Scientist: The target is a ribosomal-protein-alanine N-acetyltransferase from Sphingomonadales, or possibly one domain of it: MTPGLTLKTYEEGERNAMSDAMEIMGRAFDPAFGEAWTLPQLAGVMTMPGTWLTIARIDAAPVGFALVRSVLDECELLLLAVSPLWRGRGIGEALLLDSLRTARRRGITSMNLEVRASNTAIRLYEKAGFEYVHRRPGYYRGNDGQLHDALSFRIDMLR

The starting design is a helical, 94-residue minibinder: SWEKILKKYFGEKFYKRFKKALEKANKVLDLAKKEGNKEYMEKAEDELDDLLEINLQARKKLSKKEREEVKKEAEKDLEEIEKEVDKELEELEQ

Predicted structure:
């Protein structure tokens, strides 16, 4: 684990947590693909039951986040982001592991995610044991109007 | 499935030990909840988290050499979990 790394999980849209997530949001996603969320989108999801936001910080500075929403015994990893300057240091893996631990403690039996087929994070998910489920052709529209396939992945929890 | 992956990469003997430890950790959690024992509830949750991490390590895409090293560490971790859950069950069942 990276020295100085802390993770904190929020179930309510605390102002500081959403502000930290939005700072990372603006830096973490390639603008060509239109994948970054707006503050209203984040705030809206944070009002939904079963949603949690985990902020990764290095010495109090936000460096990444994970957003998860659950319904019954299943959840979806909606966003996983690491600030570009902090990539390659295991922060994404730490956020993902923490999200899986949180899901298990809440009685969740599986985690799903969807990701653009060309997204380099797929390697992280496959290394963590997520398995490919299906592809939705042309699901994502990039900011240049180009369509991109979505890949769905799933991991079943230890029970 | 997590069971199939664990058997494939860490072997049947490891898998049987792991499954037994998982069952015991869940039993600790259940007993601790019935008694309102928050300390033992948290210990059991930590042990279940550790078992989850071992399973996730078994799923990693690793070279044969890397996998042997990860398995050695996992055996050490599992041994500690086994000791902890056995002690906790003994104390809770008194």
């Amino acid at each position: 684990m990276t020295p100085g790394l802390t993770l904190k999980t929020y179930e309510e849209g605390e102002r500081n947590a959403m502000s930290d997530a939005m700072e990372i949001m603006g830096r973490a996603f390639d603008p060509a693909f239109g994948e970054a969320w707006t503050l209203p989108q984040l705030a809206g999801v944070m009002t939904m039951p079963g949603t949690w936001l985990t902020i990764a910080r290095i010495d109090a500075a936000p460096v990444g986040f994970a957003l998860v929403r659950s319904v019954l015994d299943e959840c979806e990893l909606l966003l996983l982001a690491v600030s570009p300057l902090w990539r390659g240091r295991g922060i994404g893996e730490a956020l993902l592991l923490d999200s899986l631990r949180t899901a298990r403690r809440r009685g969740i039996t599986s985690m799903n995610l969807e990701v653009r087929a060309s997204n380099t994070a797929i390697r992280l998910y496959e290394k963590a044991g997520f398995e490919y489920v299906h592809r939705r052709p042309g699901y994502y529209r990039g900011n240049d109007g180009q369509l991109h396939d979505a890949l769905s992945f799933r991991i079943d929890m230890l029970r | 499935s997590w069971e199939k992956i664990l058997k494939k990469y860490f072997g049947e003997k490891f898998y049987k030990r792991f499954k037994k430890a998982l069952e015991k950790a869940n039993k600790v959690l259940d007993l601790a909840k019935k008694e309102g024992n928050k300390e033992y509830m948290e210990k059991a949750e930590d042990e279940l988290d550790d078992l989850l991490e071992i399973n996730l390590q078994a799923r990693k895409k690793l070279s044969k050499k890397e996998r042997e090293e990860v398995k050695k560490e996992a055996e050490k971790d599992l041994e500690e979990i086994e000791k902890e859950v056995d002690k906790e069950l003994e104390e809770l069942e008194q």

Where does it sit?

Colleague: Against the target helix carrying Arg101, Arg104 and Arg105, and the nearby tail around Leu158. The structures and binding effects are all predictions from modelled interfaces, not measurements.

Scientist: Each round mutates the reference, meaning the best binder so far. Binder Asp49 lies against target Arg101 and forms salt bridges with Arg104 and Arg105. Would Asp49Glu help or hurt the interaction?

Colleague: It is predicted to hurt badly, leaving no reliable placement on the target. The charge is unchanged, so the extra length probably fits poorly among those arginines.

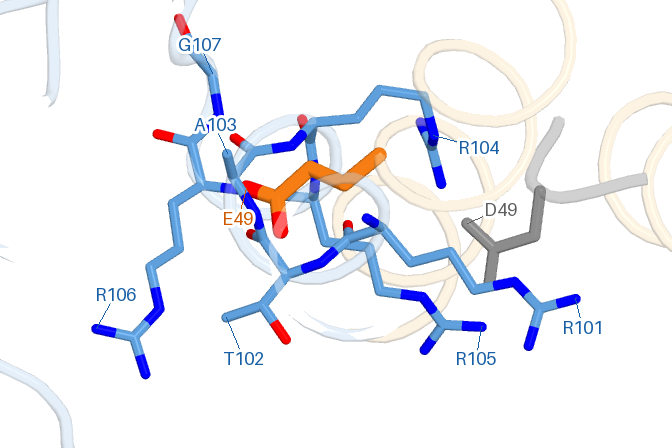
Asp49Glu is overlaid on the reference pose near target Arg101, Arg104 and Arg105, with the old side chain gray, the new one orange and target residues blue. These views use one predicted model apiece and draw its polar contacts as dashes; the text follows the consensus of the predictions, so the two can differ.

Scientist: Asp49Val+Leu51Ala changes that same aspartate and a leucine that grazes target Leu158. Is it neutral for binding?

Colleague: No, it's computed to be very detrimental, and the docking is uncertain. Valine cannot form salt bridges, a plausible cause, though Leu51Ala may contribute.

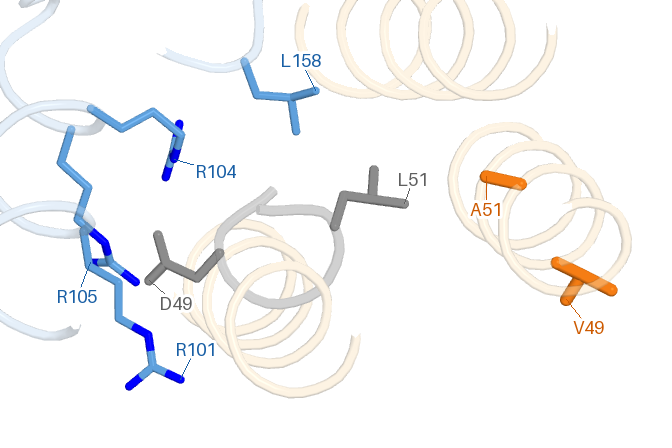
Asp49Val+Leu51Ala is overlaid on the reference pose beside target Arg101, Arg104, Arg105 and Leu158.

Scientist: Leu51Gln+Arg59Met alters that leucine and an arginine resting on target Gly129 and Ile155. Does it show enhanced affinity?

Colleague: No, predicted affinity is greatly diminished. With no dependable pose, I can't say which mutation is responsible.

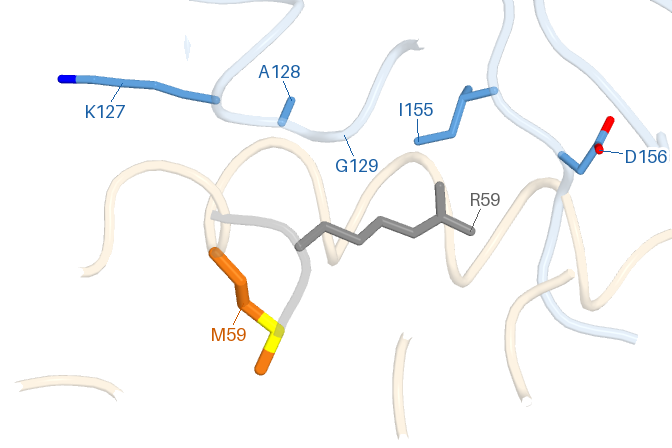
Arg59Met is overlaid on the reference pose near target Gly129 and Ile155.

Scientist: What would you expect from Asn55Gln+Arg67Met? Asn55, on the binder's third helix, contacts target Leu158, while Arg67, on its fourth, has no lasting target contact.

Colleague: Expect stronger binding, probably, so this becomes the reference. Gln55 hydrogen-bonds to the backbone of target Asp156, and binder Arg59 gains a salt bridge with target Glu131. The longer amide may reach the backbone better, but neither mutation is tried alone.

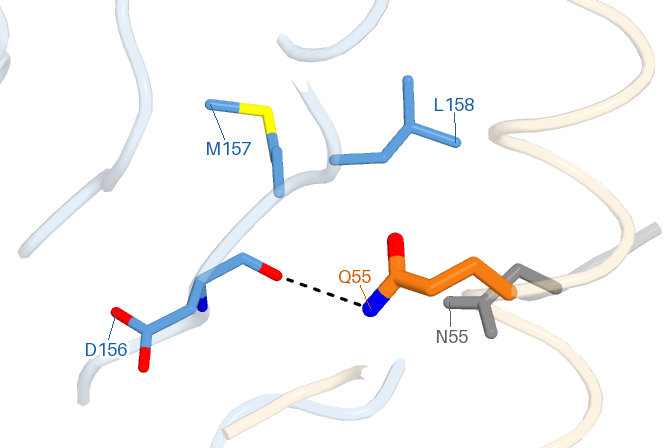
Asn55Gln appears beside target Asp156, Met157 and Leu158.

Scientist: Binder Glu45 has a salt bridge and a backbone hydrogen bond with target Arg104, and touches Arg105. Binder Arg59 engages target Gly129, Glu131 and Ile155, and its loop neighbor Lys60 brushes target Lys127. Would Glu45Gln+Arg59Gly+Lys60Val help or hurt?

Colleague: Hurt, by prediction. Gln45 still hydrogen-bonds to target Arg104 but loses the charge pairing, Gly59 gives up the arginine's contacts, and binder Gln55 lets go of target Asp156. New contacts with target Leu97 and Glu131 apparently don't compensate. Glycine may also loosen the helix.

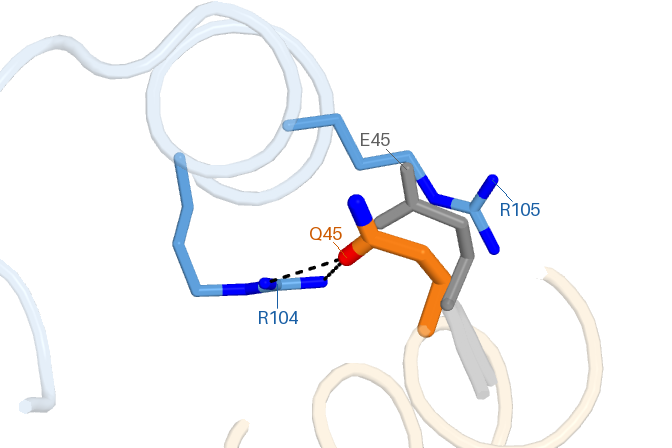
Glu45Gln is shown with target Arg104 and Arg105.

Scientist: Tyr40, early in the binder's third helix, makes no consistent target contact. Is Tyr40Phe neutral?

Colleague: Yes, neutral as modelled, and the reference stays. Phenylalanine doesn't engage the target either, so the hydroxyl seems dispensable.

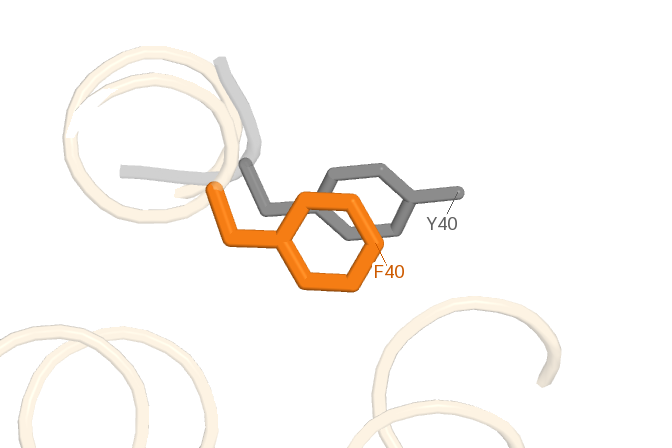
Tyr40Phe is shown with no target residue close enough to draw.

Scientist: Asn26Glu+Glu45Trp+Asp49Tyr replaces an asparagine skimming target Arg159 and acids that face target Arg104 and Arg105. Is affinity enhanced?

Colleague: No, computed affinity falls sharply, and no convincing pose emerges. Bulky aromatics probably suit the arginines less than the acids do, although Asn26Glu could share the blame.

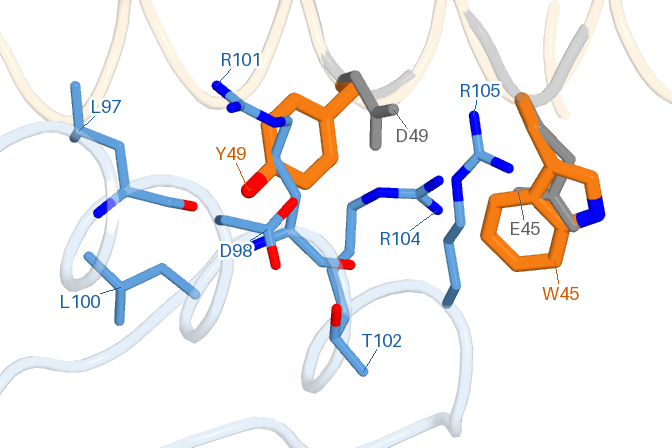
Glu45Trp+Asp49Tyr is overlaid on the reference pose near target Arg101, Arg104 and Arg105.

Scientist: What about Ile5Val+Gln55Arg? Ile5, in the first helix, only just reaches target Glu131, and Gln55 bonds to the backbone of target Asp156.

Colleague: Expect weaker binding, likely. Val5 has no stable contact, and Arg55 leans on target Leu158 without that hydrogen bond. Binder Leu52 also loses target Met157, and binder Arg59 loses target Ile155, suggesting a looser fit along the tail.

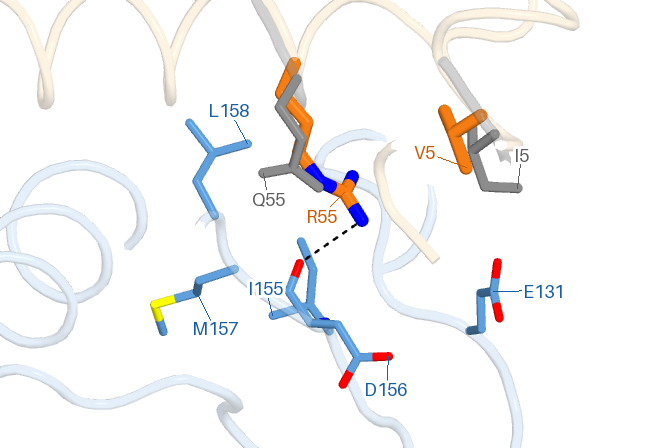
Ile5Val+Gln55Arg appears with target Glu131 and Ile155 through Leu158.

Scientist: Binder Leu56 nestles against target Leu100 and Ile155. Would Leu56Tyr help or hurt?

Colleague: Neither, really, in the prediction, so leucine stays. The tyrosine hydrogen-bonds to target Glu93 and contacts Leu97 and Ala128. But binder Gln55 loses its bond to target Asp156, and binder Leu52 leaves target Arg104 and Met157. The gains and losses may cancel.

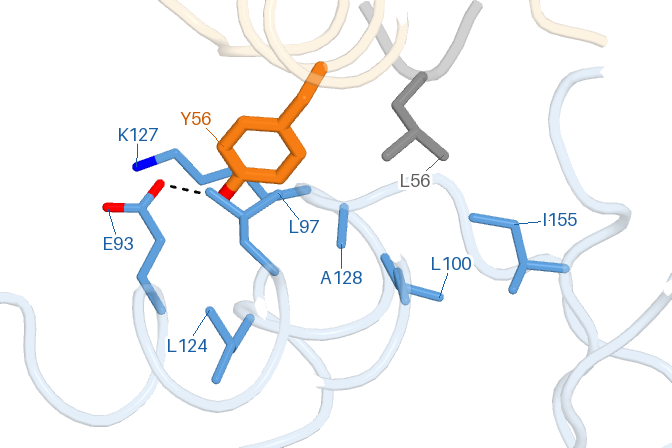
Leu56Tyr is shown among target Glu93, Leu97, Leu100, Ala128 and Ile155.

Scientist: Binder Phe18, in the second helix, presses on target Leu158, and binder Glu53 pairs with target Arg101. Is Phe18His+Glu53Gln neutral?

Colleague: No, it's predicted to be detrimental. His18 hardly reaches Leu158, and Gln53 loses the salt bridge, merely grazing target Leu97. Poorer hydrophobic cover, the missing charge or both could explain it.

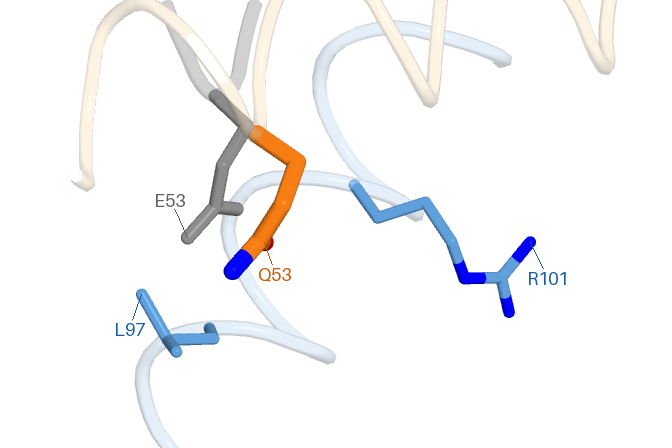
Glu53Gln appears beside target Leu97 and Arg101.

Scientist: Lys19, also in the binder's second helix, has no regular target partner. Does Lys19Met show enhanced affinity?

Colleague: Yes, modelled affinity is enhanced, making this the new reference. Met19 has no partner either, but binder Gln55 now touches target Met157 and hydrogen-bonds to the Leu158 backbone, while binder Leu56 loses target Leu100. The effect looks indirect, perhaps a shift in how the helices settle.

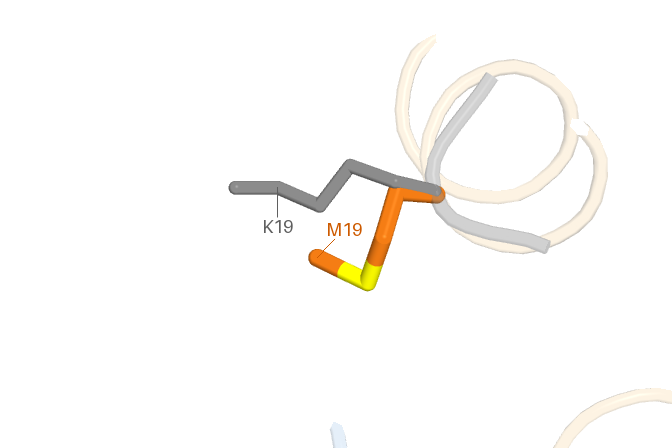
Lys19Met is shown with no target residue in drawing range.

Scientist: What would you expect from Glu23Asp, one turn along, where the glutamate also lacks a persistent target contact?

Colleague: Expect roughly unchanged binding, so it isn't kept. Asp23 likewise stays off the target. Binder Arg59 gains a hydrogen bond to the backbone of target Gly129, and binder Glu53 loses its bridge to target Arg101, possibly an even trade.

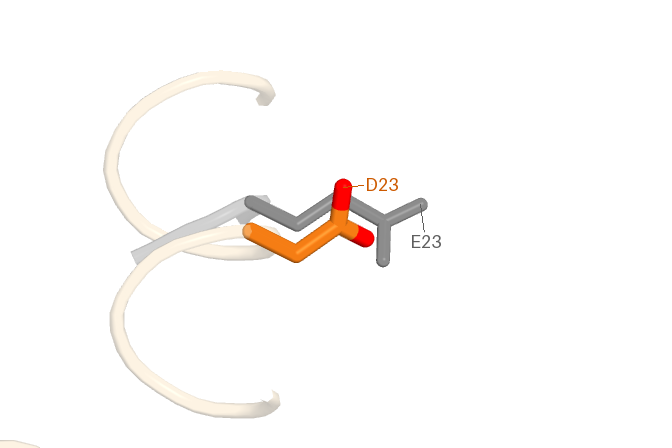
Glu23Asp is shown without any nearby target residue.

Scientist: Binder Trp2 covers target Asp156, Met157 and Leu158. Binder Leu51 grazes that same leucine, and Glu53 bridges to target Arg101. Would Trp2Met+Leu51Val+Glu53Arg help or hurt?

Colleague: Hurt severely, the prediction says. Met2 keeps only Leu158, Val51 and Arg53 have no sustained contact, and binder Leu52 slips off target Arg101 and Leu158. Removing the broad ring and putting a positive charge near the arginines are both plausible causes.

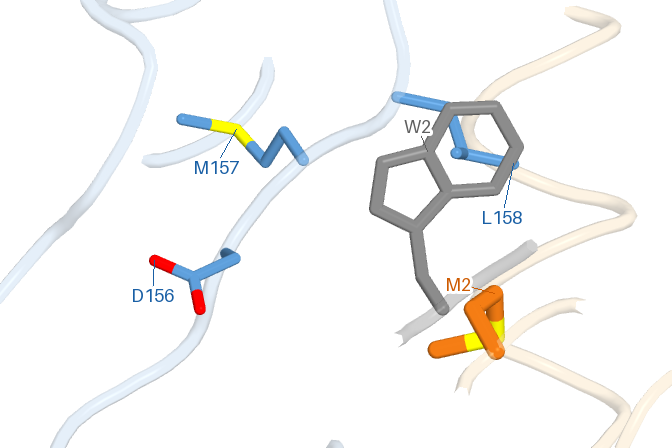
Trp2Met appears with target Asp156, Met157 and Leu158.

Scientist: Is Tyr9Asn+Tyr40Phe+Arg59Gln neutral? Neither tyrosine consistently meets the target, while Arg59 touches target Gly129 and forms a salt bridge with Glu131.

Colleague: No, it's computed to be beneficial and becomes the reference. Asn9 and Phe40 stay off the target, and Gln59 only brushes target Gly129, Ile155 and Asp156. However, binder Leu56 regains target Leu100, and binder Lys60 pairs with target Glu93, though some packing on target Arg101 and Arg105 goes. That adjustment may explain the gain. Tyr40Phe alone looks neutral on an earlier reference, which points toward the other mutations without separating them.

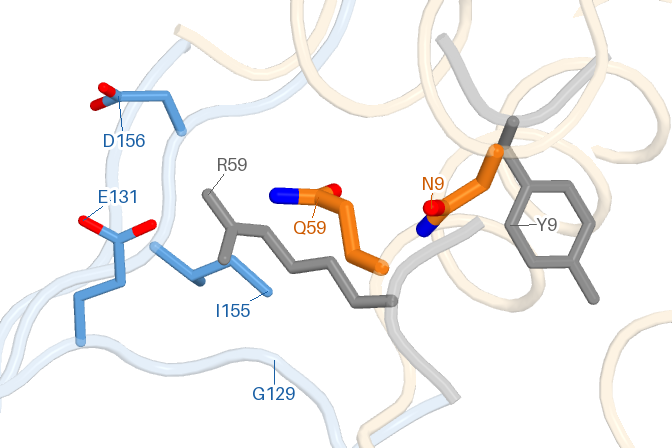
Tyr9Asn+Arg59Gln is shown with target Gly129, Glu131, Ile155 and Asp156.

Scientist: With binder Leu56 resting on target Leu100, does Leu56Tyr enhance affinity over this reference?

Colleague: No, predicted affinity is diminished. Tyr56 again bonds to target Glu93 and contacts Leu97, Leu100 and Ala128, but binder Asn26 loses a hydrogen bond to the backbone of target Arg159. Packing increases elsewhere, so the contacts don't fully explain it. A mutation's effect can depend on its background.

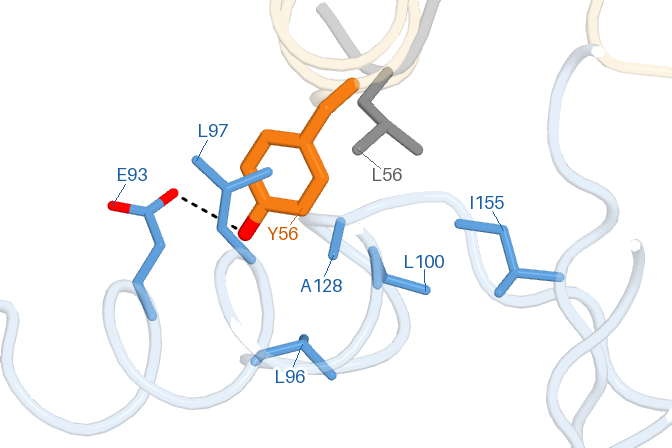
Leu56Tyr appears among target Glu93, Leu97, Leu100 and Ala128.

Scientist: Which design is best overall?

Colleague: The one carrying Tyr9Asn+Lys19Met+Tyr40Phe+Asn55Gln+Arg59Gln+Arg67Met. It is predicted to bind far better than the start, with a confidently modelled interface: SWEKILKKNFGEKFYKRFMKALEKANKVLDLAKKEGNKEFMEKAEDELDDLLEIQLQAQKKLSKKEMEEVKKEAEKDLEEIEKEVDKELEELEQ

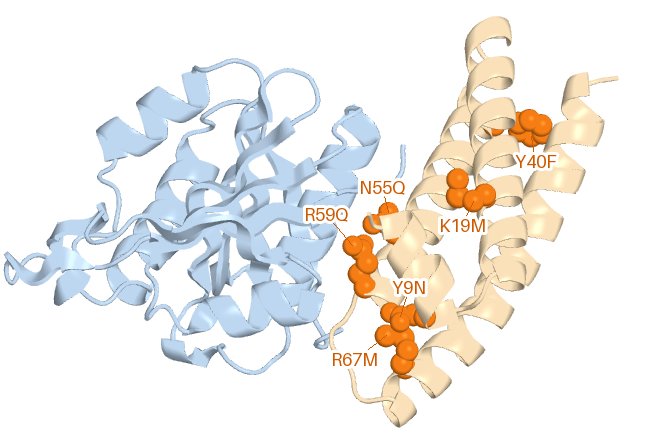
The whole final complex shows the target in pale blue, the binder in pale orange and side chains that differ from the start as orange spheres.

Scientist: So what does this target want from a binder?

Colleague: The predictions favor an acidic helix face, with binder Glu42, Glu45, Asp46 and Asp49 meeting target Arg104 and Arg105. The clearest case is the short aspartate at 49, where even glutamate does badly.

They also favor aromatic and aliphatic side chains around target Leu158, supplied by binder Trp2, Phe18, Leu22 and Leu52, with binder Gln55 and Asn26 offering amides to the tail's backbone. Binder Leu56 on target Leu100 and Lys60 beside target Glu93 hold the other edge, while binder position 59 needn't be arginine. Changes away from the interface, such as Met19, can help too.

They disfavor replacing binder Asp49 and show no gain from tyrosine at 56. Shrinking the aromatics at 2 and 18, removing the acid at 45, or putting arginine at 53 or 55 also looks best avoided, though that evidence comes only from combined mutations.